The site on this DUF167 domain-containing protein from Candidatus Binatus sp. posed a mixed chemical problem: its strands and loops set greasy valines and isoleucines among charged side chains. An antibody Fv had to cover the former without burying the latter unpaired. All structures and outcomes here were predicted by a model, and none was checked by experiment.

Target sequence: MTDPPNRRERAKPNDPSWMRIGVGEIVIDVSAQPRSSRRGVVRAGPQGLVIAVNSAPEKGKANDELIDYLADELRIPRAAIMMIRGATSRKKIIRIITHEPTRIAARLTRISNPE

Starting Fv: VH: QVQLQQSGAEVKKPGESLKISCEASGYTSILDLIGWVRQMPGKGLEWMGIIGIYYGLTRYSPPFQGQVTITADRSITTAYLEWSSLKASDTAMYYCARLERREIGYVMDPWGQGTLVTVSS VL: DIQMTQSPDSLAVSLGERATINCESSQTLVFFNFGLDALAWYQQKPGQPPKLLISWASTRESGVPDRFSGSGSGTSFTLTISSLQAEDVAVYYCQQDLFLPFTFGQGTRLEIK

Folding the sequences together gives this model.
């Protein structure tokens, strides 16, 4: 299930500037688009993984929806997702705690390239 | 306060196996990471690899992949560095350190006292 | 892997004088869009394990004397000791913690002239 050590130490195809794969964690650079009629990944690029949410940005509503969206897409508990920077900004750093970092990274890569 | 205690110095011959330890005490968490660093005599620090104690997930620096094995026993919060067949070129000081997660990145703090491994015929 | 190169390899400085150690990375160490660099400095005195001095290129760790300062960003970083003391005789290492595997510079040996 897990990747062999050192064969995947650097990011691979779609190695996004917006994702860092650690040991027991993944850190992602996210840009939120609140008040959107769409919900989900809009695009991914050097300025981060851009995720649209329906909620307004006030009082953490957009943040809550963003975390819920990621938890649902990655099939992980909400408690595993931490917003470590950017609570009052569209630009955010999000830490995902996981004992399966390779699986989570692959999932993030897939949702960043919608078919 | 986390403290790291390493096992004592070792004198070995080429071809012998060896397993040295790094025991963490004080506050620890399921997210604690232990890294291993080699310092050959008169040389600089070389990052060897890292292990998450709880799940046993590892990442190695490429020169050390396949050359050593890093393991952990979470029940006693101990990480290990193991050779199946020592070479004279494995003679070095070996440090363990906790990788403390910062808001961004990691720092190595604290460090163990070091384990001197001498491999000679 | 990110290569870390320090200069000079060794340096002799008179007591009370300024010591300057440089570190270059093979790629930028800026963490995402937040203007922080994933660069740390370590001090290793003779016979001792390394000790963390500076994180994020310029943040002095608790208990580290004010004469130590870090500066720089991107790919070029500097550790400065503003007034060298006898206890500062050590080897100094920079280290990147942006991408695994983390890597150290080769070290700079600092001596009293």
């Amino acid at each position: 299930m897990t990747d062999p050590p050192n064969r995947r130490e650097r990011a691979k195809p779609n190695d996004p500037s917006w994702m860092r794969i650690g040991v027991g964690e993944i850190v992602i650079d996210v840009s939120a688009q609140p008040r959107s009629s769409r919900r989900g990944v809009v695009r991914a690029g050097p300025q981060g993984l851009v995720i649209a949410v329906n909620s307004a940005p006030e009082k953490g509503k957009a943040n809550d929806e963003l975390i819920d969206y990621l938890a649902d897409e990655l099939r992980i508990p909400r408690a595993a997702i931490m917003m470590i920077r950017g609570a009052t900004s569209r630009k955010k750093i999000i830490r995902i705690i996981t004992h399966e970092p390779t699986r989570i990274a692959a999932r993030l890569t897939r949702i960043s390239n919608p078919e | 306060q986390v403290q790291l205690q390493q096992s004592g110095a070792e004198v070995k011959k080429p071809g012998e196996s060896l397993k040295i330890s790094c025991e963490a005490s004080g506050y620890t968490s399921i997210l604690d990471l232990i890294g291993w660093v080699r310092q050959m005599p008169g040389k600089g620090l070389e990052w060897m690899g890292i292990i998450g104690i709880y799940y046993g997930l590892t990442r190695y620096s490429p020169p050390f992949q396949g050359q050593v094995t890093i393991t952990a026993d979470r029940s006693i919060t101990t990480a290990y560095l193991e050779w199946s067949s020592l070479k004279a070129s494995d003679t070095a000081m070996y440090y363990c350190a906790r990788l403390e997660r910062r808001e961004i990145g990691y720092v190595m703090d604290p460090w163990g006292q070091g384990t001197l491994v001498t491999v000679s015929s | 892997d990110i290569q870390m190169t320090q200069s000079p390899d060794s340096l002799a400085v008179s007591l009370g004088e300024r010591a300057t150690i440089n570190c270059e990375s093979s790629q930028t160490l800026v963490f995402f869009n937040f203007g922080l660099d994933a660069l740390a400095w370590y001090q290793q005195k003779p016979g001792q394990p390394p000790k963390l001095l500076i994180s994020w290129a310029s943040t002095r760790e608790s208990g580290v004397p004010d004469r130590f300062s870090g500066s720089g960003s991107g790919t070029s970083f500097t550790l400065t000791i503003s007034s060298l003391q006898a206890e500062d005789v050590a080897v100094y290492y920079c280290q990147q913690d942006l991408f695994l595997p983390f890597t150290f510079g080769q070290g700079t040996r600092l001596e009293i002239k």

Residues were numbered sequentially along each chain, not by an antibody scheme. Each variant was compared with the reference, the best design up to that point.

The first variant combined heavy-chain p.Ile104Glu + light-chain p.Phe31Tyr. Ile104 had grazed target Ile93, while Phe31 lay against target Arg20, Val27 and Ile93. This binder was predicted to bind far more weakly than the reference and was dropped. It could not be placed reliably. Both swaps brought polar groups toward a greasy patch, a plausible cost, though neither was tested alone.

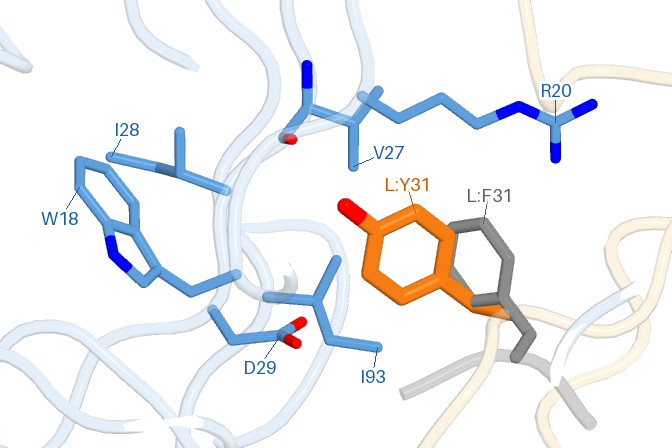
Light-chain p.Phe31Tyr near target Arg20, Val27 and Ile93, with the old side chain gray, the new one orange and target residues blue. Dashes in these pictures mark polar contacts in a single prediction; the text follows the consensus of the predictions, so the two can differ.

Next came heavy-chain p.Arg101Pro + light-chain p.Asn33Gly. Arg101 had formed a salt bridge with target Glu25 and a hydrogen bond to the Val23 backbone; Asn33 had brushed target Asp29, Pro46, Gln47 and Lys91. Predicted binding went down, and the reference stood. The pose was uncertain. Proline cannot make that salt bridge and could have bent CDR-H3, but the glycine may have contributed too.

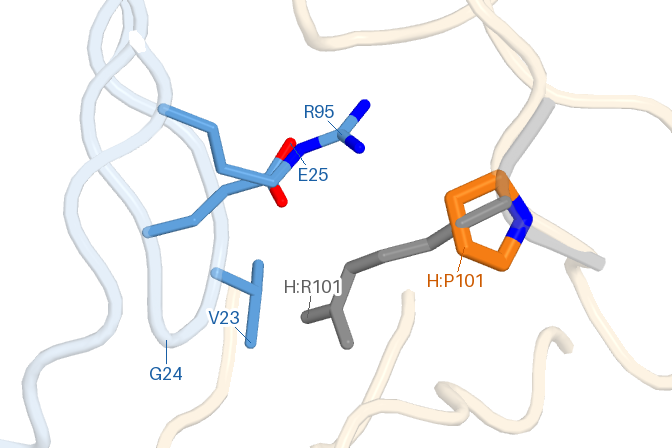
Heavy-chain p.Arg101Pro, overlaid on the earlier pose, with target Val23, Glu25 and Arg95.

Light-chain p.Phe32His changed a CDR-L1 ring that rested on target Trp18, Val27, Ile28, Asp29 and Ile93. Under this variant, the modelled interaction was disfavoured, so phenylalanine stayed. No dependable pose emerged. A polar ring may have been costly to bury against this largely nonpolar surface.

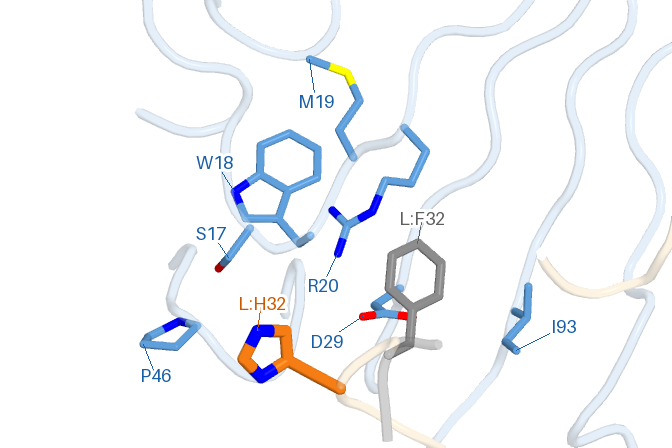
Light-chain p.Phe32His with target Trp18, Asp29 and Ile93.

In heavy-chain p.Gly105Ile + light-chain p.Asn33Ser, the glycine had made no lasting target contact and the asparagine only its glancing ones. The predicted consequence was strengthened binding, and the pair entered the reference. Ser33 hydrogen-bonded to target Asp29 through both backbone and side chain, while Ile105 just reached target Arg20. The pose shifted: heavy-chain Ile104 gained a backbone hydrogen bond to target Arg20 and contact with Ile84. Heavy-chain Arg101 lost its bond to target Val23 and approached the like-charged Arg95, to which heavy-chain Arg102 lost its backbone bond. The new seating apparently outweighed those costs, but neither swap could be credited alone.

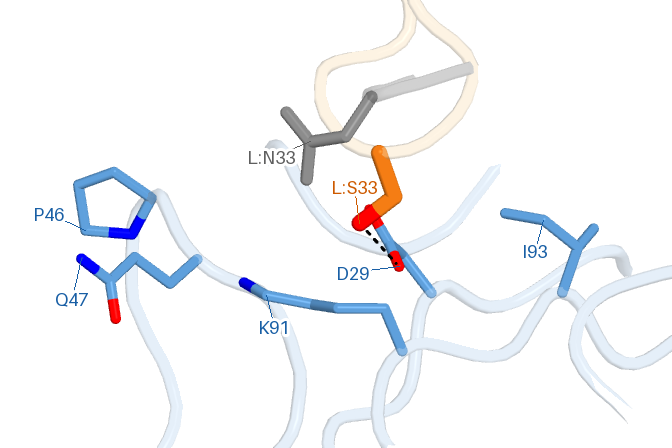
Light-chain p.Asn33Ser with target Asp29, Gln47 and Lys91.

Heavy-chain p.Leu57Lys altered a CDR-H2 residue lying against target His99 and Pro101. This binder was expected to bind more weakly and was set aside. Lysine only skimmed target Val23 and His99, suggesting that it gave up nonpolar contact while adding a charge with no partner.

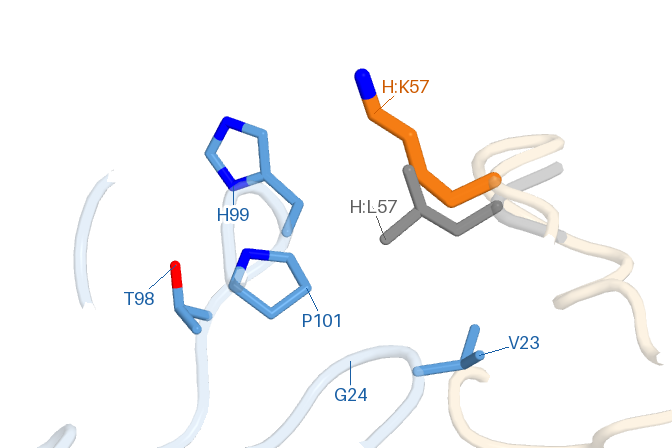
Heavy-chain p.Leu57Lys with target Val23, His99 and Pro101.

Heavy-chain p.Ile50Arg replaced another CDR-H2 side chain, one in contact with target Val23. Computed binding fell sharply, and isoleucine was retained. The model found no trustworthy arrangement, probably because a long, charged side chain did not suit the nonpolar space around that valine.

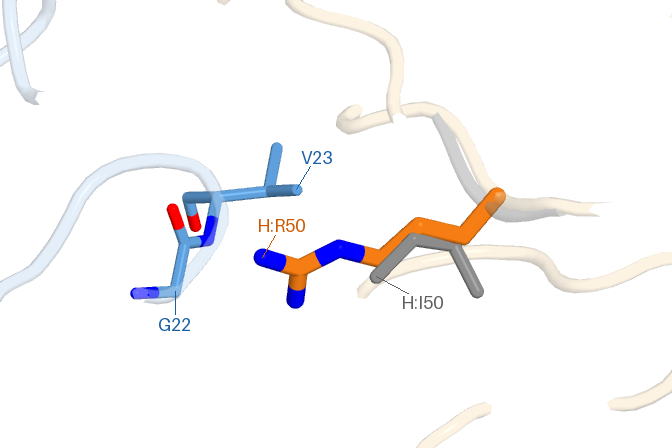
Heavy-chain p.Ile50Arg, overlaid on the earlier pose, with target Gly22 and Val23.

Heavy-chain p.Glu103Gly removed a CDR-H3 glutamate that salt-bridged target Arg85 and bonded through its backbone to Arg95. The interaction was predicted to be disfavoured, leaving the reference unchanged. Glycine held no persistent contact. The lost charge pair was the likely cause, perhaps compounded by a looser loop.

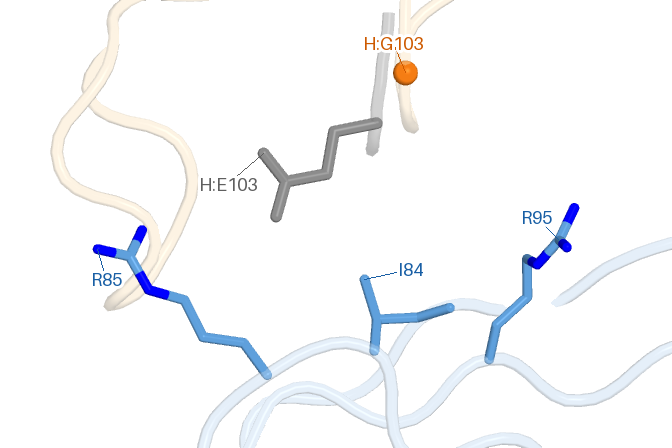
Heavy-chain p.Glu103Gly with target Ile84, Arg85 and Arg95.

Heavy-chain p.Leu57Gln returned to the leucine beside target His99 and Pro101. Modelled binding was preserved, and the swap was not adopted. Glutamine made only light contact with target Val23, Gly24, Thr98 and His99. Since it also gave up the leucine's packing, the earlier trouble with lysine more likely came from charge.

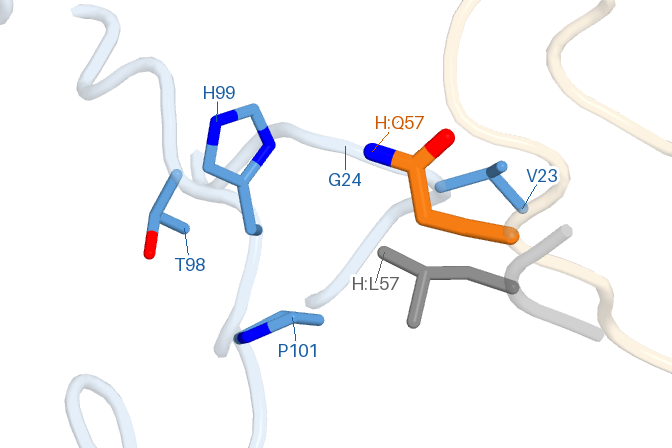
Heavy-chain p.Leu57Gln with target Val23, Thr98, His99 and Pro101.

Heavy-chain p.Leu33Tyr enlarged a CDR-H1 residue that sat against target Val23. This binder was predicted to bind about as strongly as the reference, which kept its leucine. Tyrosine maintained the contact and hydrogen-bonded to the target Gly24 backbone, while heavy-chain Leu57 also settled against Val23. The new bond may merely have replaced one to water.

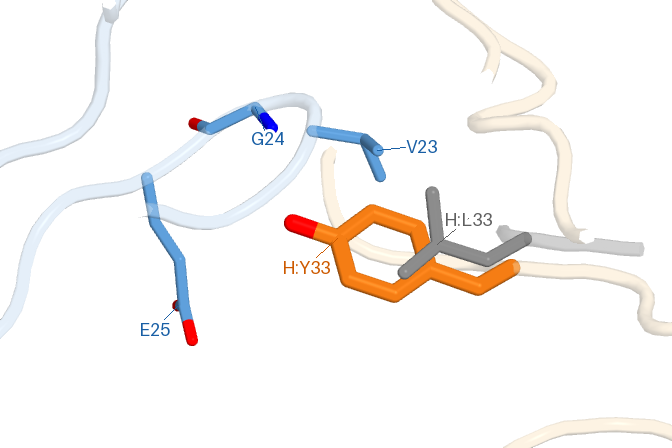
Heavy-chain p.Leu33Tyr with target Val23, Gly24 and Glu25.

Heavy-chain p.Arg59His shortened a CDR-H2 side chain that bonded to the target Ile21 backbone and leaned on Val23. Predicted binding was flat, and arginine remained. Histidine lost the bond and scarcely reached Val23, implying that these contacts contributed little on balance.

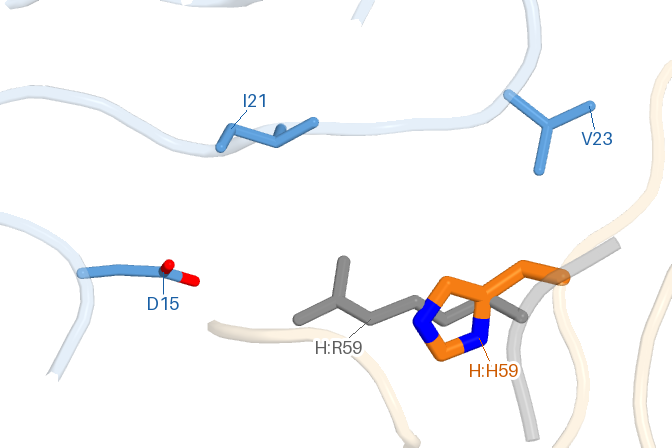
Heavy-chain p.Arg59His with target Asp15, Ile21 and Val23.

Heavy-chain p.Tyr55Trp exchanged a CDR-H2 ring whose only close partner was target His99. The computed interaction was favoured, and this variant became the reference. Tryptophan spread across target Gly24, Ile97, Thr98 and His99. Its broader ring presumably covered surface between the two target loops that tyrosine had left open.

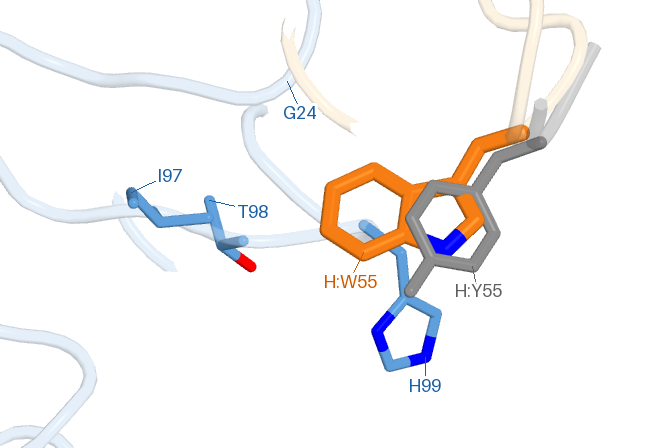
Heavy-chain p.Tyr55Trp with target Gly24, Ile97, Thr98 and His99.

Light-chain p.Phe32Gly deleted a ring that by then contacted target Met19, Arg20, Val27, Ile28, Asp29 and Ile93. The predicted consequence was stronger binding, and the swap was carried forward. Glycine only grazed Asp29, but neighbouring light-chain Phe31 gained target Trp18, Met19 and Ile28. Light-chain Ser33 lost its side-chain bond to target Asp29, and heavy-chain Ile104 lost contact with target Ile93. Glycine probably gave Phe31 the room and flexibility to take over the patch. Histidine, tried in an earlier background, would have kept the bulk while adding polarity.

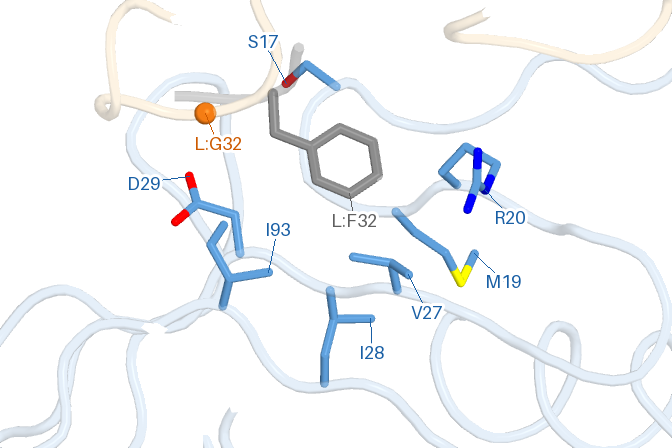
Light-chain p.Phe32Gly with target Met19, Val27, Asp29 and Ile93.

Light-chain p.Phe99Trp widened a CDR-L3 ring resting on target Arg20. This binder was expected to bind more strongly and became the reference. Tryptophan kept Arg20 and added target Asp15 and Met19, while light-chain Ser33 gained contact with target Lys91. An electron-rich indole generally suits arginine, and its longer reach likely helped.

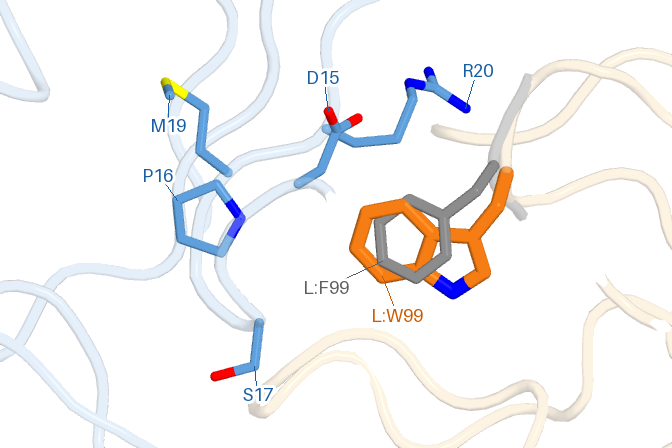
Light-chain p.Phe99Trp with target Asp15, Met19 and Arg20.

Heavy-chain p.Ile30Leu changed a CDR-H1 residue with no regular target contact. Modelled binding stayed level, and the swap was not kept. Leucine also stayed clear of the target, consistent with a conservative change outside the interface.

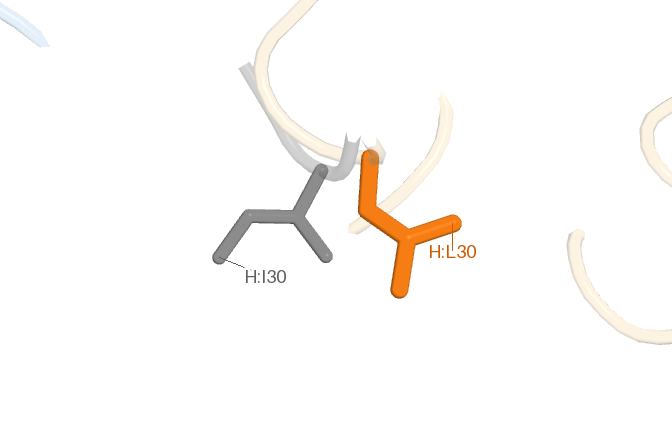
Heavy-chain p.Ile30Leu, with no target residue near enough to draw.

Heavy-chain p.Gly52Asn added a side chain where CDR-H2 lightly met target Val23. The interaction was predicted to be essentially unaffected, so glycine stayed. Asparagine lay against Val23 and bonded to its backbone, and heavy-chain Leu57 also reached that valine. These extra contacts did not explain the flat result.

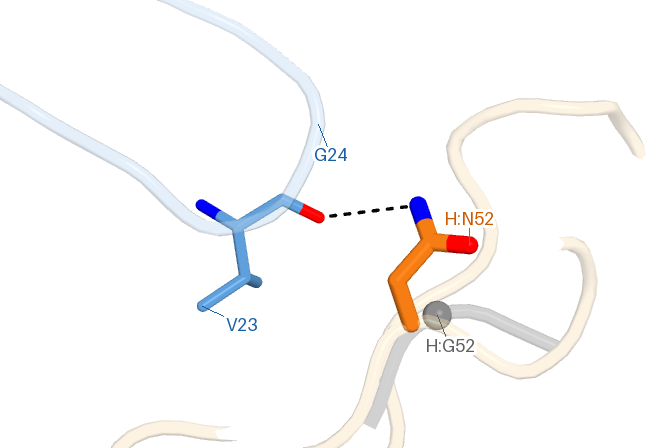
Heavy-chain p.Gly52Asn with target Val23 and Gly24.

The best design carried heavy-chain p.Tyr55Trp + p.Gly105Ile and light-chain p.Phe32Gly + p.Asn33Ser + p.Phe99Trp. It was predicted to bind far better than the start, with a confidently modelled interface.

Final Fv: VH: QVQLQQSGAEVKKPGESLKISCEASGYTSILDLIGWVRQMPGKGLEWMGIIGIYWGLTRYSPPFQGQVTITADRSITTAYLEWSSLKASDTAMYYCARLERREIIYVMDPWGQGTLVTVSS VL: DIQMTQSPDSLAVSLGERATINCESSQTLVFGSFGLDALAWYQQKPGQPPKLLISWASTRESGVPDRFSGSGSGTSFTLTISSLQAEDVAVYYCQQDLWLPFTFGQGTRLEIK

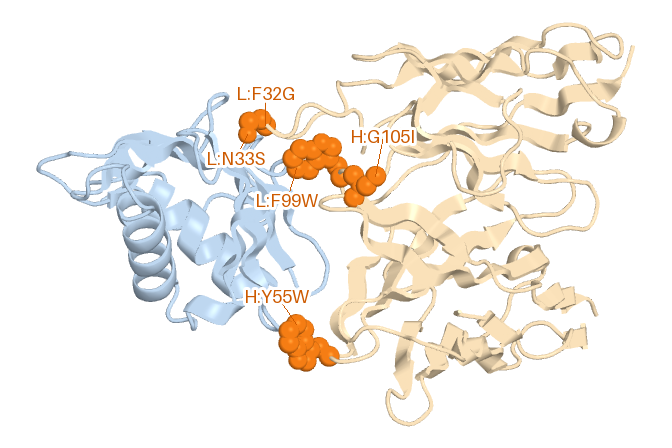
The final complex, with the target pale blue, the binder pale orange and side chains that differ from the start as orange spheres.

Overall, the predictions favoured well-placed aromatic coverage. Light-chain Phe31 covered the target patch around Trp18, Val27 and Ile93, helped by glycine at light-chain 32. Tryptophan suited both light-chain 99, against target Met19 and Arg20, and heavy-chain 55, against target Ile97 and His99. Heavy-chain Ile105 and light-chain Ser33 were supported only as a pair.

The predictions also favoured charges with partners: heavy-chain Glu103 opposite target Arg85 and, less certainly, heavy-chain Arg101 opposite target Glu25. Target Val23 was well served by a nonpolar neighbour at heavy-chain 50, and extra hydrogen bonds to that target loop brought no computed gain. The changes to avoid were positive charge at heavy-chain 50 or 57, histidine at light-chain 32, and the combination of glutamate at heavy-chain 104 with tyrosine at light-chain 31.